Our target is a DUF7336 domain-containing protein from Gilliamella.

Target sequence: MQKIYYLYHVRYEDTDDEDVKVIGIYSSRKQAKLAIERMKKKPGFIDFPDDFQIIQDVINREGWLEGFVTC

Starting nanobody, numbered sequentially along the chain: DVQLVESGGGLVNPGGSLRLSCAASGRPVSTLNFGWFRQAPGKEREFVVAIDTRNRIIDAVSLEGRFTISRDNAKNTVYLQINSLRPEDTAVYYCASVSSASIPRLVREDAFDYWGQGTLVTVSS

The predicted pose of the binder on its target:
Amino acid sequence: MQKIYYLYHVRYEDTDDEDVKVIGIYSSRKQAKLAIERMKKKPGFIDFPDDFQIIQDVINREGWLEGFVTC
Amino acid sequence: DVQLVESGGGLVNPGGSLRLSCAASGRPVSTLNFGWFRQAPGKEREFVVAIDTRNRIIDAVSLEGRFTISRDNAKNTVYLQINSLRPEDTAVYYCASVSSASIPRLVREDAFDYWGQGTLVTVSS
Repeated sequence: MQKIYYLYHVRYEDTDDEDVKVIGIYSSRKQAKLAIERMKKKPGFIDFPDDFQIIQDVINREGWLEGFVTC
Repeated sequence: DVQLVESGGGLVNPGGSLRLSCAASGRPVSTLNFGWFRQAPGKEREFVVAIDTRNRIIDAVSLEGRFTISRDNAKNTVYLQINSLRPEDTAVYYCASVSSASIPRLVREDAFDYWGQGTLVTVSS
């Protein structure tokens, strides 16, 4: 399966909540790391350069097998 | 009710590779999120890599992708593959699991409910 890499920037409002900005989707870990270096210099990210996360996923794979249950 | 036992630690040469195992009992590994953490002598325990129930993987950016996690449902075991070993990788490696967490939270120790005892990896020349 072909791998893809999400780049997130994550801040916490408190210990139980997170605020996630999806920066982009990249074809390789190297491209995601290069994107971190570009984003570190931008407003809103320059003060929080260590809050980036790279998440590996695969293309064409279902993430959910069940929908919401409603009453 | 989930028990985790790490194994596979030992003495290895720099530049080598090592695979650690985390044998789980109590629940199928397919139903759990797993993380690997490590603690070097005199340092705080730090995040290495995690895998969620959908097989998405998050790793520590500083570790340059040298650490890979996988799961084997048939053996009810999670693995940590460590490549290009360096002396600074010397640490006790811990497996941890939790039934539900968002993937960004898996970088945090406080996201995990169950912990193994750890296995020591020593990198020397």

Every structure and outcome here is a computed prediction, not a measurement.

## Step 1: positions 58 and 59

When I to F at position 58 and D to Y at position 59 are introduced in the binder's CDR2, the predicted complex is weaker. Y59 reaches the target's Y5, I54 and Q56, but gives up aspartate's salt bridge to target R29. F58 keeps target I55 and loses Q53, and some CDR3 contacts disappear too. We cannot tell which substitution is responsible, and the starting sequence remains our working design.

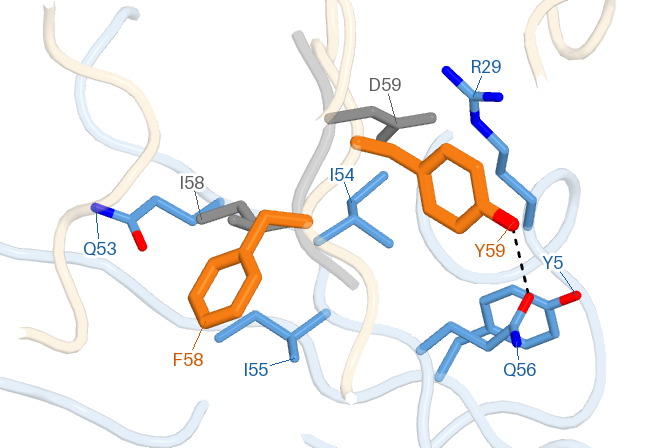
I to F at position 58 and D to Y at position 59, with old side chains gray, new ones orange, and target residues including R29, Q53 and I55 blue. Only one of the repeated predictions is pictured each time, with dashes for its possible hydrogen bonds; some don't hold up in repeat predictions, and the text doesn't count them.

## Step 2: position 104

As a result of P to F at position 104, in CDR3, predicted affinity increases. Proline rests against the target's strand residues Y8 and V10. Phenylalanine keeps those and extends to E18, V20 and I55, while its backbone hydrogen bond moves from target Q53 to Y12. The larger ring probably covers this mostly hydrophobic patch more fully. We carry F104 forward.

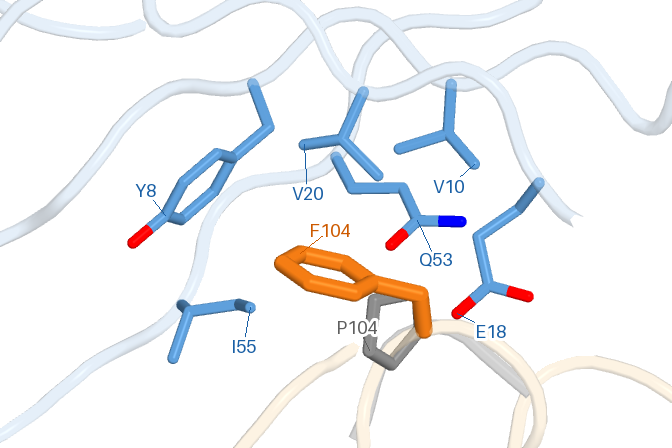
P to F at position 104, among target Y8, V10, V20 and I55.

## Step 3: position 59

As for D to L at position 59, the binder is predicted to hold the target more tightly. Aspartate offers a salt bridge to the target's helical R29. Leucine instead nestles against target Y5, R29 and I54, and pairs its backbone with that of I54. Binder A60 and V61 also gain hydrogen bonds to the helix, though binder I58 loses its contacts. A nonpolar fit seems worth more here than the charge pair, and L59 joins the working design.

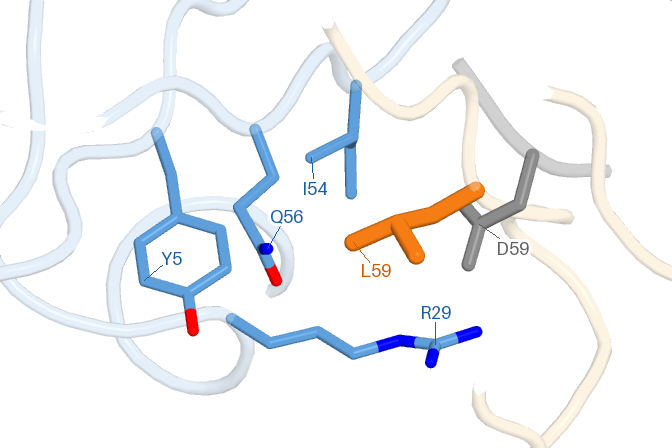
D to L at position 59, beside target Y5, R29 and I54.

## Step 4: position 56

Relative to the working design, R to Q at position 56 makes a poorer predicted binder. Both side chains lie against target I55 and D57, so the contacts don't explain the drop. Perhaps a positive charge helps beside the acidic D57. We keep R56.

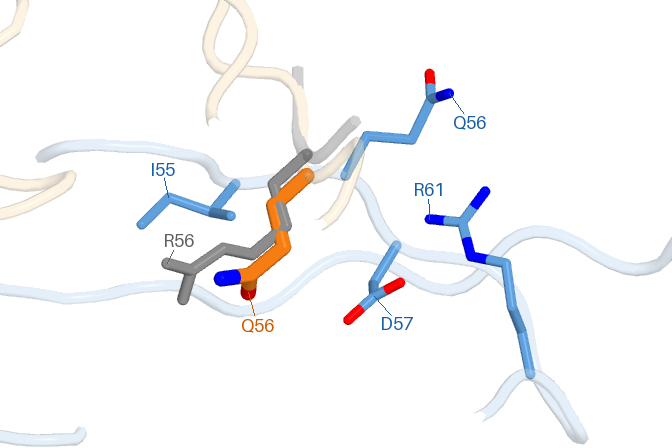
R to Q at position 56, near target I55, D57 and R61.

## Step 5: position 57

Applied to this binder, I to N at position 57 is predicted to harm binding. The backbone hydrogen bond with target Q56 survives, but the side chain no longer leans on that residue. Binder L59 also loses its hold on target Y5 and I54, which suggests that isoleucine helps seat this stretch of CDR2. I57 stays.

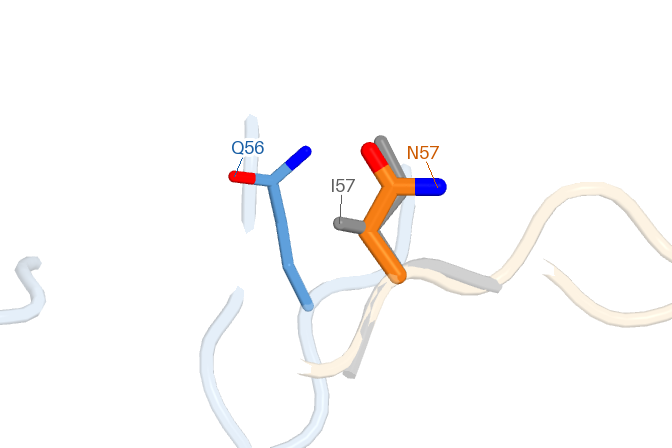
I to N at position 57, next to target Q56.

## Step 6: position 34

When F to M at position 34 is introduced, the modelled complex is about as tight as before. Neither side chain at this CDR1 position makes lasting contact with the target, which is probably why. The working design keeps F34.

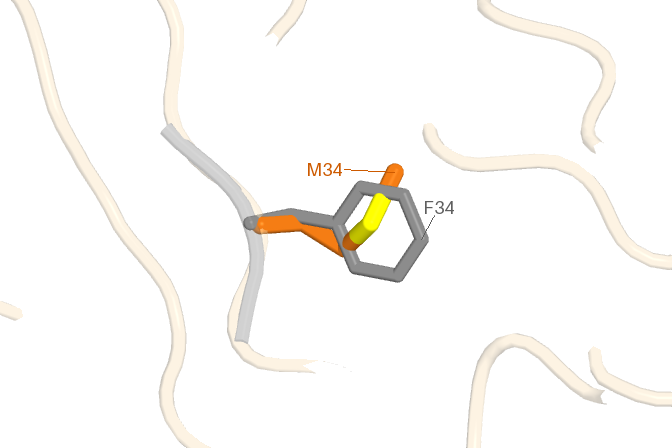
F to M at position 34, with no target residue near enough to draw.

## Step 7: positions 107 and 108

As a result of V to Q at position 107 and R to L at position 108, computed affinity rises. Glutamine sits against target Q53, as valine does. Leucine trades arginine's salt bridge with target E13 for contact with target Y12. Elsewhere in CDR3, S102, F104 and R105 gain hydrogen bonds to the target's E18, Y12 and D14 respectively. The whole loop may be settling better, though neither substitution can claim the credit alone. We carry both forward.

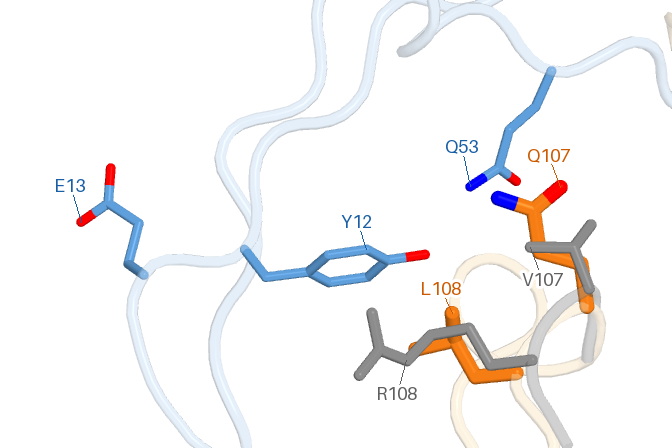
V to Q at position 107 and R to L at position 108, with target Y12, E13 and Q53.

## Step 8: positions 57 and 59

Turning to I to S at position 57 with L to E at position 59, the binder is expected to bind far more loosely. Glutamate restores a salt bridge to target R29 but loses Y5 and I54, including the backbone pairing. Serine retains only the backbone bond to target Q56. The effects can't be separated, but they fit the earlier preference for aliphatic side chains at both positions. We take neither.

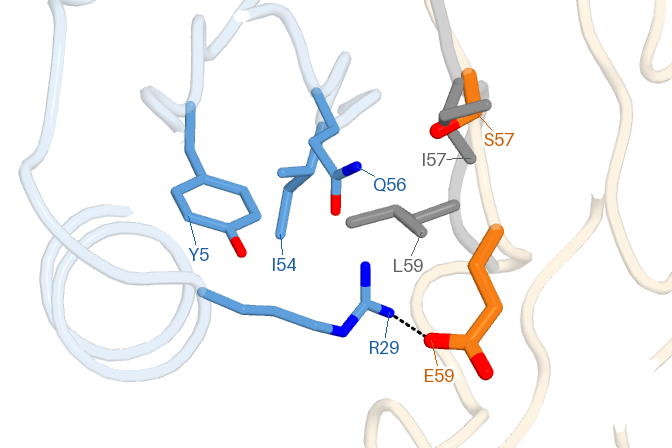
I to S at position 57 and L to E at position 59, with target Y5, R29, I54 and Q56.

## Step 9: positions 57 and 103

Compared with the working design, I to F at position 57 plus I to Y at position 103 gives a far poorer predicted binder. The isoleucines touch target Q56 and I55 respectively. The variant cannot be placed reliably on the target, so we have no new contacts to read. Aromatic rings might crowd this strand, but that is a guess. Both isoleucines stay.

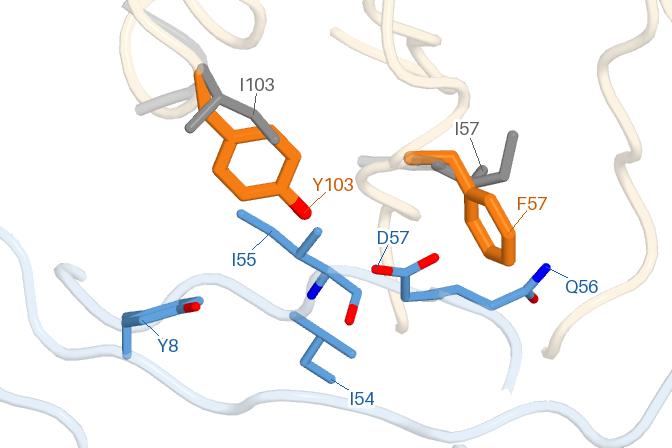
I to F at position 57 and I to Y at position 103, laid onto the earlier design's pose near target Y8, I55 and Q56.

## Step 10: positions 54 and 104

Applied together, R to I at position 54 and F to P at position 104 are predicted to be severely detrimental. Arginine forms a salt bridge with target D57 and engages the target's loop at R61 and G63, whereas isoleucine only grazes that loop. Proline gives up target Y8, V20 and I55. Both CDR2 and CDR3 lose contacts, so this step cannot apportion the damage. The working design is unchanged.

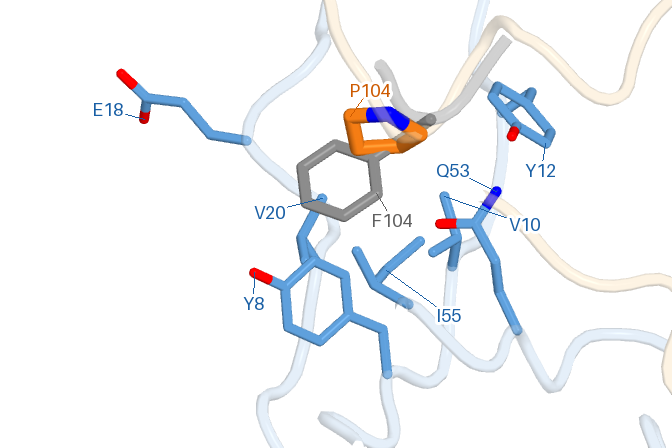
F to P at position 104, with target Y8, V10, V20 and I55.

## Step 11: positions 59 and 102

When L to Y at position 59 and S to H at position 102 go in, the predicted complex is far weaker. Tyrosine adds hydrogen bonds to target R29 and Q56 and keeps the backbone pairing with I54, but loses leucine's side-chain contact there. Histidine keeps serine's hydrogen bond to target E18 and presses against it, while binder R105 loses bonds to target D14 and D17. Either disturbance could matter, so we retain L59 and S102.

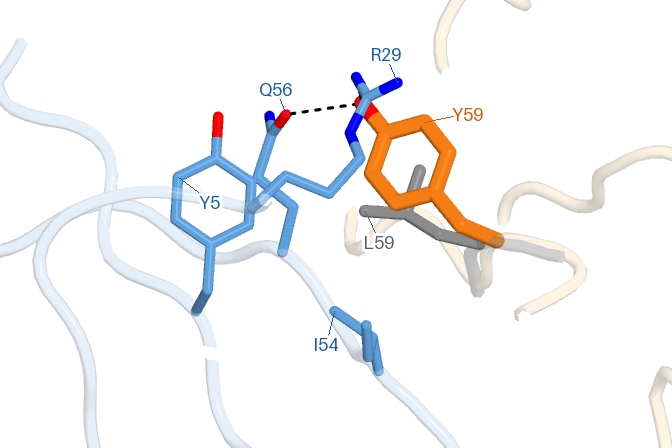
L to Y at position 59, beside target Y5, R29, I54 and Q56.

## Step 12: position 104

As a result of F to L at position 104, predicted affinity falls sharply. Leucine still touches target Y8, V10 and V20 but misses I55, and binder R105 loses hydrogen bonds to target D14 and T15. Being hydrophobic is apparently not enough: the ring may both span the patch and position its neighbour. F104 stays.

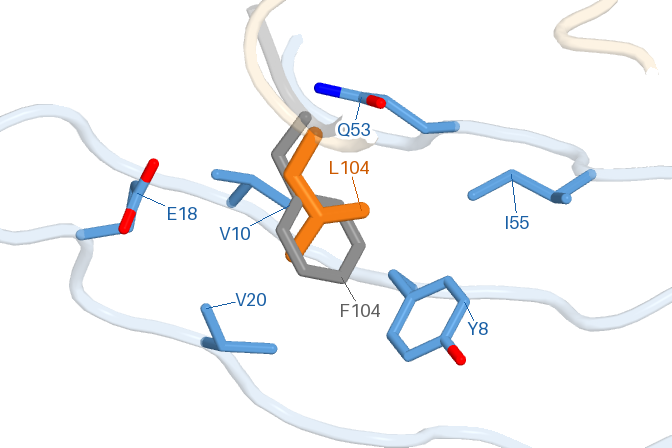
F to L at position 104, among target Y8, V10, V20 and I55.

## Step 13: position 105

With R to N at position 105, the binder is modelled as binding more loosely. Arginine forms a salt bridge with target E18 and hydrogen bonds to the target backbone at D14, T15 and D17. Asparagine manages only a hydrogen bond to target Y12. This acidic turn seems to suit a long, positive side chain, and we keep R105.

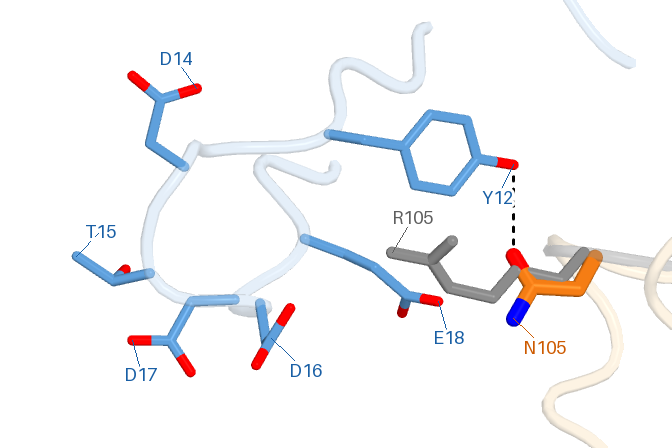
R to N at position 105, with target Y12 and D14 through E18.

## Step 14: position 103

Relative to the working design, I to V at position 103 makes a roughly equivalent predicted binder. Valine still meets target I55, so isoleucine's extra carbon appears dispensable. The working design keeps I103.

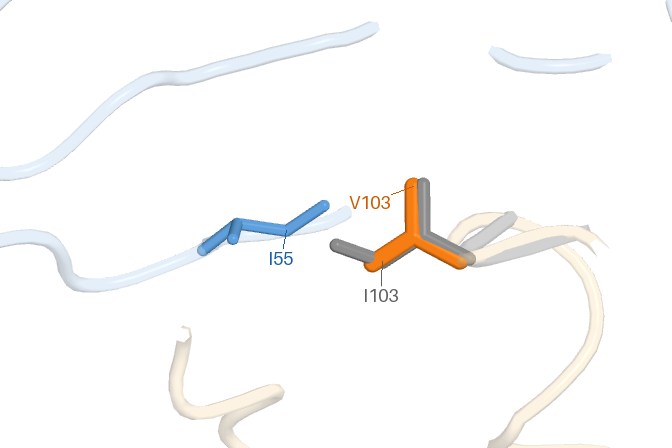
I to V at position 103, next to target I55.

## Step 15: positions 104 and 105

Applied to this binder, F to M at position 104 and R to E at position 105 are predicted to damage binding badly. No dependable arrangement of the complex emerges. Plausibly, removing the ring uncovers the target's hydrophobic patch, while glutamate is repelled by the acidic turn around target E18. Neither is kept.

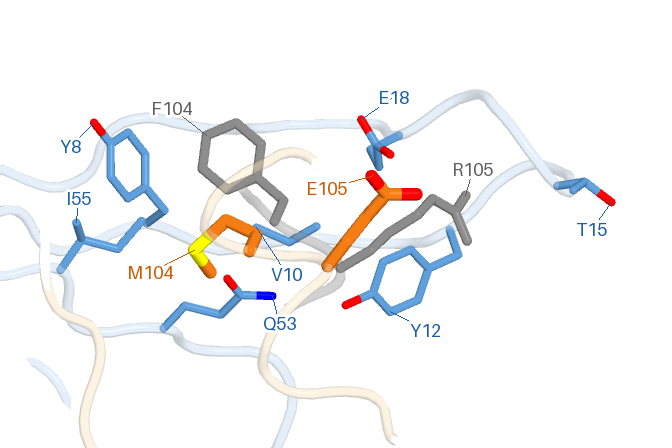
F to M at position 104 and R to E at position 105, laid onto the earlier design's pose near target Y8, Y12 and E18.

## Step 16: position 104

When F to P at position 104 is introduced alone, the computed complex is far weaker. Backbone hydrogen bonds to target Y12 and Q53 persist, and proline touches V10 and E18, but it loses Y8, V20 and I55. That points to the ring's coverage as what matters. This substitution suffices for a large drop, so the effect of changing binder R54 in step 10 remains unknown. We keep F104.

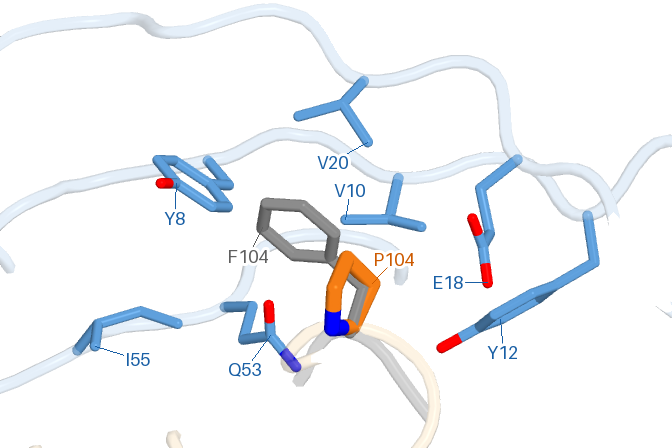
F to P at position 104, among target Y8, V10, E18, V20 and I55.

## What the predictions favor

The best design carries P to F at position 104, D to L at position 59, V to Q at position 107 and R to L at position 108. It is predicted to bind far better than the start, with a confidently modelled interface.

Final sequence: DVQLVESGGGLVNPGGSLRLSCAASGRPVSTLNFGWFRQAPGKEREFVVAIDTRNRIILAVSLEGRFTISRDNAKNTVYLQINSLRPEDTAVYYCASVSSASIFRLQLEDAFDYWGQGTLVTVSS

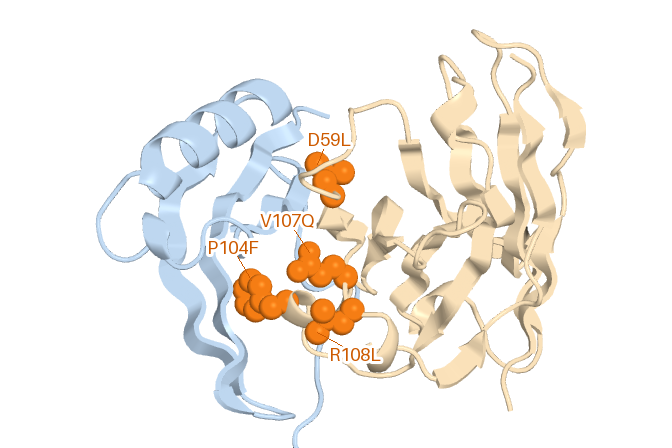
The whole final complex, with the target pale blue, the binder pale orange, and side chains that differ from the start as orange spheres.

So what does this target want? In CDR3, the predictions favor phenylalanine at 104, spanning the target's Y8, V10, V20 and I55, and arginine at 105, reaching into its acidic turn. Q107 and L108 are favored as a pair, and position 103 accepts isoleucine or valine.

In CDR2, they favor aliphatic I57 and L59, whose backbones pair with the target's strand at Q56 and I54, and arginine over glutamine at 56. Binder R54 and the framework around V61 also make contacts, though their contributions are never isolated.

The predictions argue against proline or leucine at 104, losing the positive charge at 105, small polar residues at 57 and acids at 59. Aromatic side chains at 57, 58, 59, 102 and 103 also deserve caution, although each fares poorly only as part of a pair and is never tried alone.